Researcher: The target is arsenate reductase from Pseudomonadota: MTMILYGISNCDTVKKARRWLDEQGVAYRFHDVRKDGLDAVRLQGWIDALGWEKLLNKAGTTFRKLPEAQKEGLDAASAKALMLDQPAMIRRPVVEAGGDVSVGFSAADWQARFAA

The starting nanobody, numbered sequentially, is: DVQLVESGGGLVQAGGSLRLSCAASGYKFQFHNLYWGRQAPGKGREWVSGISFDGSDTAYASSVKGRFTISRDNAKNTLYLQMNNLKPEDTALYYCAKRKSQLSKTFDYWGQGTQVTVSS

Modeller: All structures and binding changes here are computed predictions, not laboratory measurements.

Researcher: Judge the Q102N mutant, in the binder's CDR3: does binding drop?

Modeller: No, predicted binding climbs. Both residues make a backbone hydrogen bond with target D22 and rest against D22 and G25. The shorter asparagine gives up contact with target A27 but adds hydrogen bonds to D22 and the V26 backbone, suggesting its amide is better placed. This mutant becomes the parent.

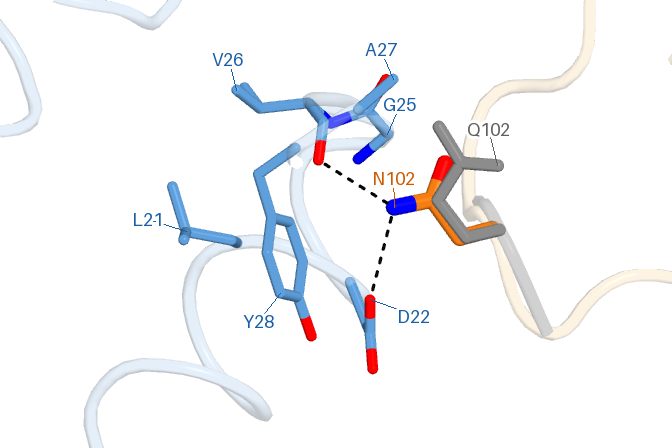
Q102N with target D22, G25, V26 and A27, showing the old side chain in gray, the new in orange and target residues in blue. Throughout, dashed lines are the polar contacts of just the one model drawn; the discussion ignores those that don't recur across predictions.

Researcher: What happens to affinity when N102A is introduced at the same position?

Modeller: Predicted affinity falls sharply. No reliable pose emerges, but alanine has no amide, so losing the side-chain hydrogen bonds to target D22 and V26 is a likely cause. Asparagine stays.

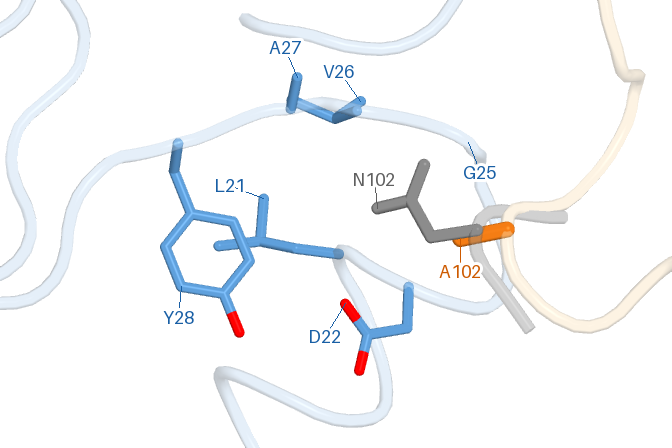
N102A beside target D22, G25 and V26.

Researcher: So if I introduce K100E in CDR3, does binding go down?

Modeller: Yes, it is predicted to drop steeply, with no dependable pose. Lysine's hydrogen bond to target G25 runs between backbones, so glutamate could in principle keep it. Perhaps the reversed charge is unwelcome in a loop facing the target's acidic D22 and E23.

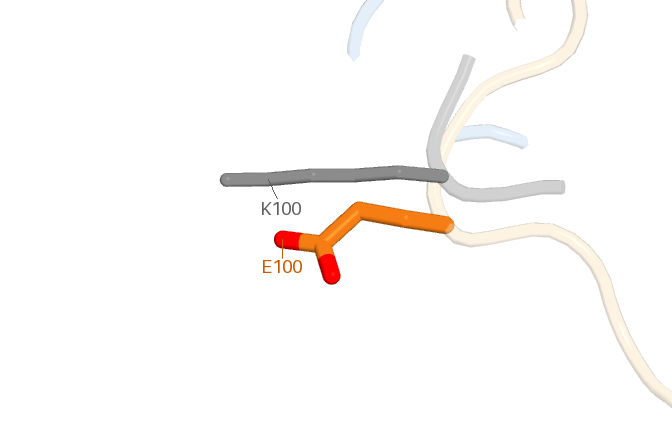
K100E, with no target residue near enough to draw.

Researcher: Evaluate the effect of F31D, in CDR1, on affinity.

Modeller: Computed affinity decreases greatly. Phenylalanine nestles against target M1, M3, V26 and F114, while its backbone bonds to that of A27. The mutant cannot be placed confidently; a small, charged side chain probably suits this hydrophobic patch poorly.

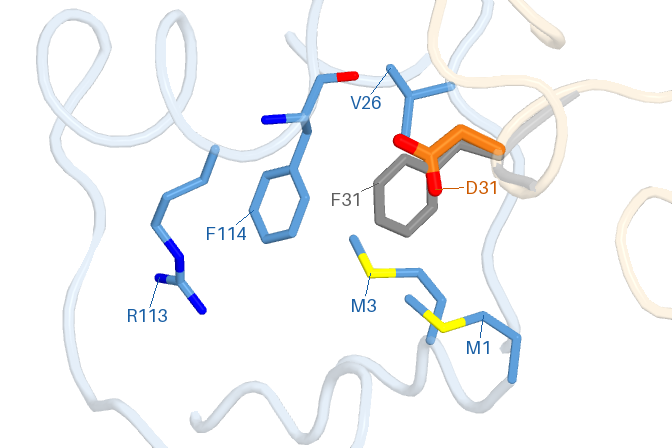
F31D laid onto the parent's pose, with target M1, M3, V26 and F114.

Researcher: Judge H32R, next along CDR1: does binding drop?

Modeller: No, modelled binding climbs. Histidine touches target G25 and hydrogen-bonds to its backbone. Arginine keeps both contacts and also bonds to the backbones of target Q24 and A115. Its reach and multiple donors seem to outweigh two hydrogen bonds lost elsewhere, from binder K100 to target G25 and binder S101 to target D22. The parent now carries H32R and Q102N.

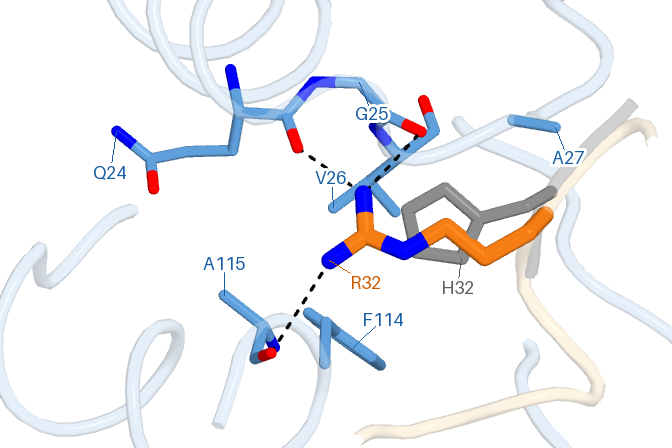
H32R with target Q24, G25 and A115.

Researcher: What happens to affinity if that arginine then changes, as R32F?

Modeller: Predicted affinity falls a long way. The ring lies against target G25 and V26 but cannot donate arginine's hydrogen bonds. Other contacts rearrange, with binder F53 and D54 now touching target T2, but apparently nothing compensates. Arginine stays.

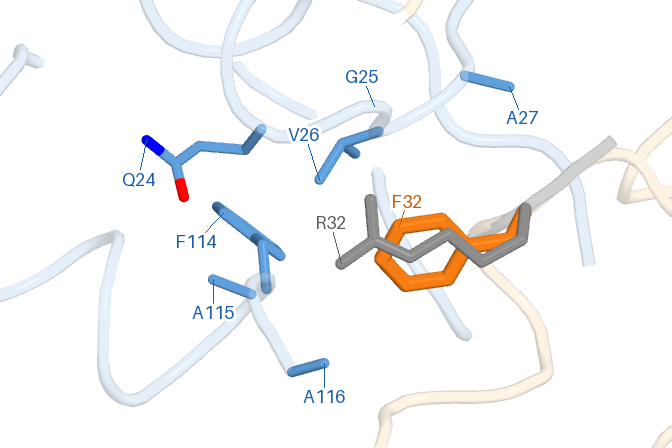
R32F with target Q24, G25, V26 and A115.

Researcher: So if I introduce K28Q in CDR1, does binding go down?

Modeller: Yes, predicted binding drops. Lysine lies along target R113 and F114, whereas glutamine only grazes F114 and A116. Lysine's longer hydrocarbon stem probably supplies packing that glutamine cannot.

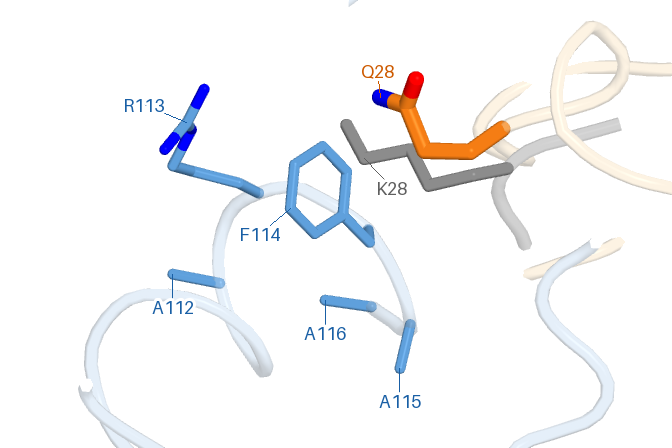
K28Q beside target R113, F114 and A116.

Researcher: Evaluate the effect of the neighbouring mutation, Y27R.

Modeller: Expected affinity decreases. Tyrosine just brushes target A116, and arginine finds no lasting contact. So small a change in contacts does not explain the loss.

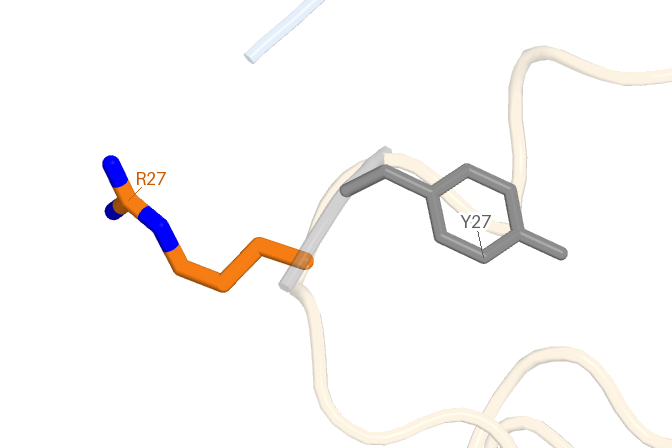
Y27R with the parent laid onto the new pose and no target residue near enough to draw.

Researcher: Judge the F31S mutant, also in CDR1: does binding drop?

Modeller: Yes, it drops heavily in the prediction, leaving the pose uncertain. In this parent, the ring sits against target M3 and F114. Serine is uncharged yet fares badly, as aspartate does, which points to loss of the large hydrophobic side chain as the shared problem.

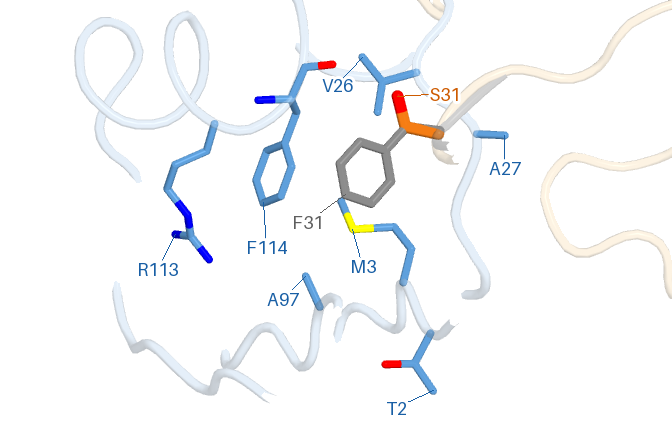
F31S laid onto the parent's pose, with target M3, V26 and F114.

Researcher: What happens to affinity when S52H is introduced into CDR2?

Modeller: Computed affinity falls. Both residues only skim target R29, and binder K100 and S101 even regain their hydrogen bonds to the target backbone. The contacts leave this result unexplained.

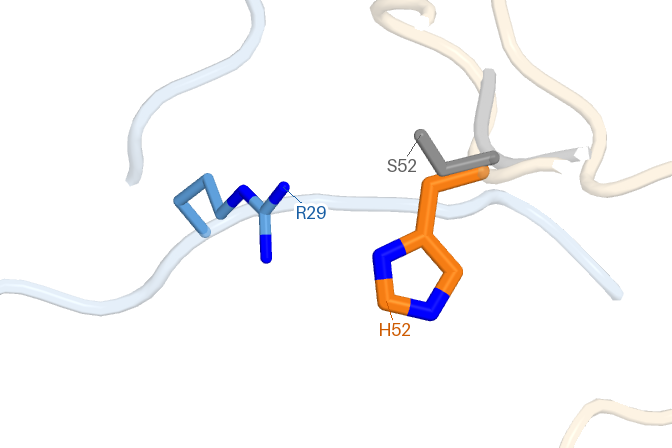
S52H beside target R29.

Researcher: So if I introduce N102F in CDR3, does binding go down?

Modeller: Yes, modelled binding drops sharply. Phenylalanine keeps the backbone bond to target D22 and spreads over D22, G25, V26 and A27, but the amide's hydrogen bonds disappear. The pose also shifts, and binder D57 loses its salt bridge to target R29. Bulk seems a poor substitute for a compact polar fit.

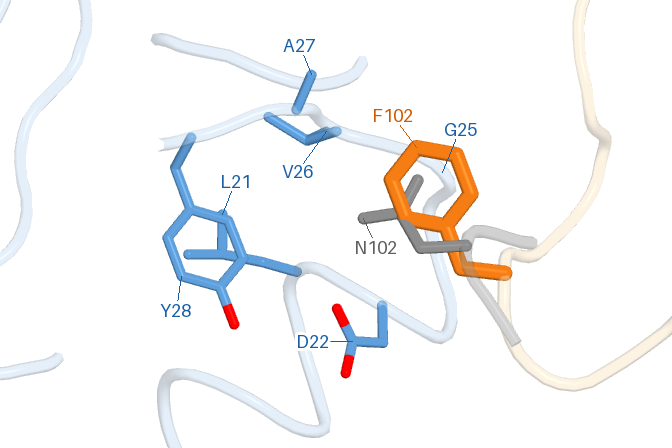
N102F with target D22, G25, V26 and A27.

Researcher: Evaluate the effect of S101L, one position earlier.

Modeller: Predicted affinity decreases greatly. Serine rests against target E23 in the parent, and the mutant has no trustworthy pose. Leucine may be too large or too nonpolar for this acidic edge.

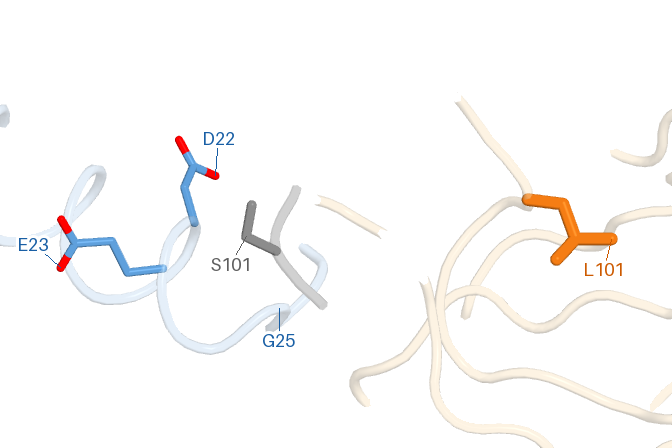
S101L laid onto the parent's pose, with target D22, E23 and G25.

Researcher: Judge Q30F, in CDR1: does binding drop?

Modeller: No, it is predicted to climb. Glutamine touches only target M1, while phenylalanine covers M1 and T2, plausibly giving the target's N-terminus a broader nonpolar surface to lean on. Binder S101 also recovers its hydrogen bond to the target's D22 backbone. Q30F joins the parent.

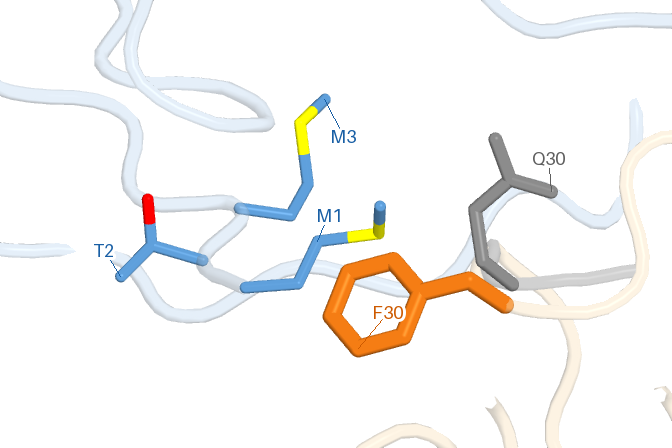
Q30F with target M1, T2 and M3.

Researcher: What happens to affinity when L103D is introduced into CDR3?

Modeller: Modelled affinity falls steeply. Leucine leans on target D22, whereas aspartate puts a second negative charge beside it, so repulsion is likely. Binder S101 also loses its bond to that residue's backbone, and binder K28 its contact with target F114.

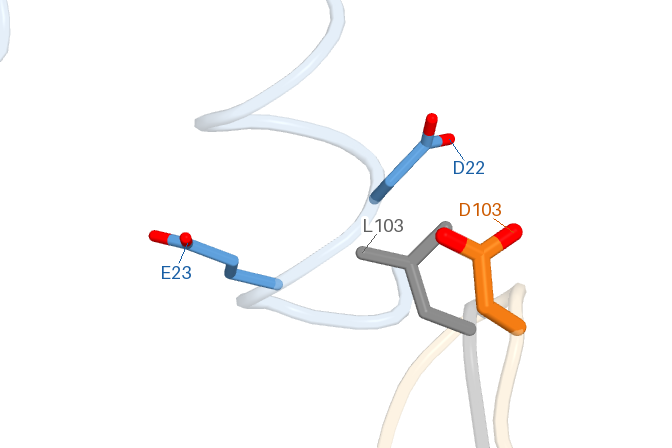
L103D beside target D22 and E23.

Researcher: So if I introduce S101I in the same loop, does binding go down?

Modeller: Yes, predicted binding drops a great deal, and no convincing pose remains. Serine now hydrogen-bonds to the target's D22 backbone; isoleucine is bulkier and has no hydroxyl. Together with leucine, it suggests a preference for a small polar residue, though size and polarity cannot be separated here.

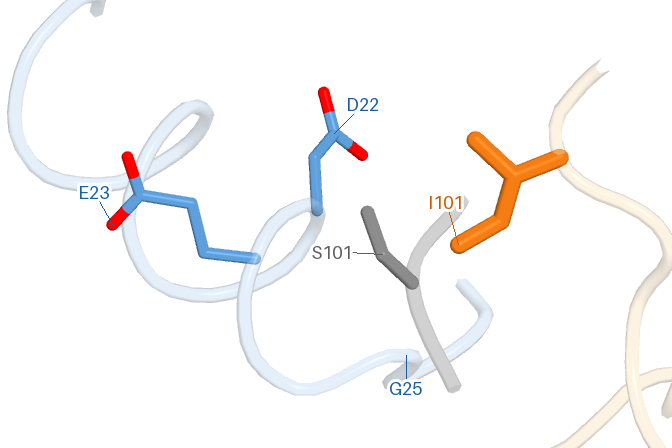
S101I laid onto the parent's pose, with target D22, E23 and G25.

Researcher: Evaluate the effect of F107L, further along CDR3.

Modeller: There is no discernible effect on predicted affinity. Neither residue makes sustained contact with the target, which probably explains why this hydrophobic swap is tolerated. The parent keeps phenylalanine.

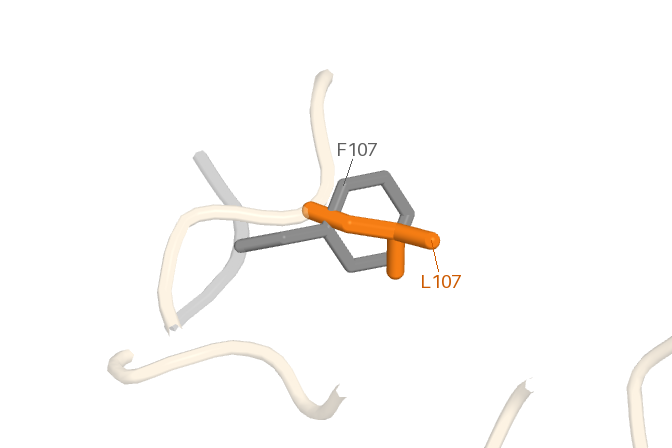
F107L, with no target residue near enough to draw.

Researcher: Which design ranks best overall?

Modeller: The one carrying Q30F, H32R and Q102N. It is predicted to bind far better than the start, with moderate confidence in its interface. Its sequence is: DVQLVESGGGLVQAGGSLRLSCAASGYKFFFRNLYWGRQAPGKGREWVSGISFDGSDTAYASSVKGRFTISRDNAKNTLYLQMNNLKPEDTALYYCAKRKSNLSKTFDYWGQGTQVTVSS

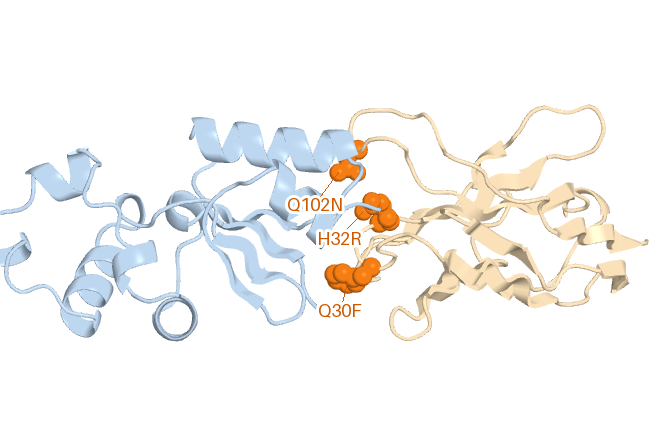
The whole final complex, with the target pale blue, the binder pale orange and side chains that differ from the start as orange spheres.

Researcher: What does this target want from a binder?

Modeller: In CDR1, the predictions favor aromatic rings at binder positions 30 and 31, the first against target M1 and T2, the second against M3, V26 and F114. They favor lysine at 28, lying along the target's C-terminal end, and arginine at 32, donating hydrogen bonds to the target backbone. That arginine's partners vary, and in the final model it bonds to F114.

In CDR3, they favor serine at 101, asparagine at 102 and leucine at 103, all gathered around target D22, with the asparagine also bonding to the target's V26 backbone. In CDR2, binder F53 covers target M3 and A27 through R29, while binder D54 and D57 form salt bridges with target R29 and binder S56 hydrogen-bonds to it, although no mutant tests those four positions.

The predictions most strongly disfavor small polar residues at binder position 31, removing the hydrogen-bonding side chains at 32 or 102, bulky hydrophobic residues at 101, and negative charge at 100 or 103. They also prefer the binder's Y27 to arginine and S52 to histidine, for reasons the contacts do not reveal.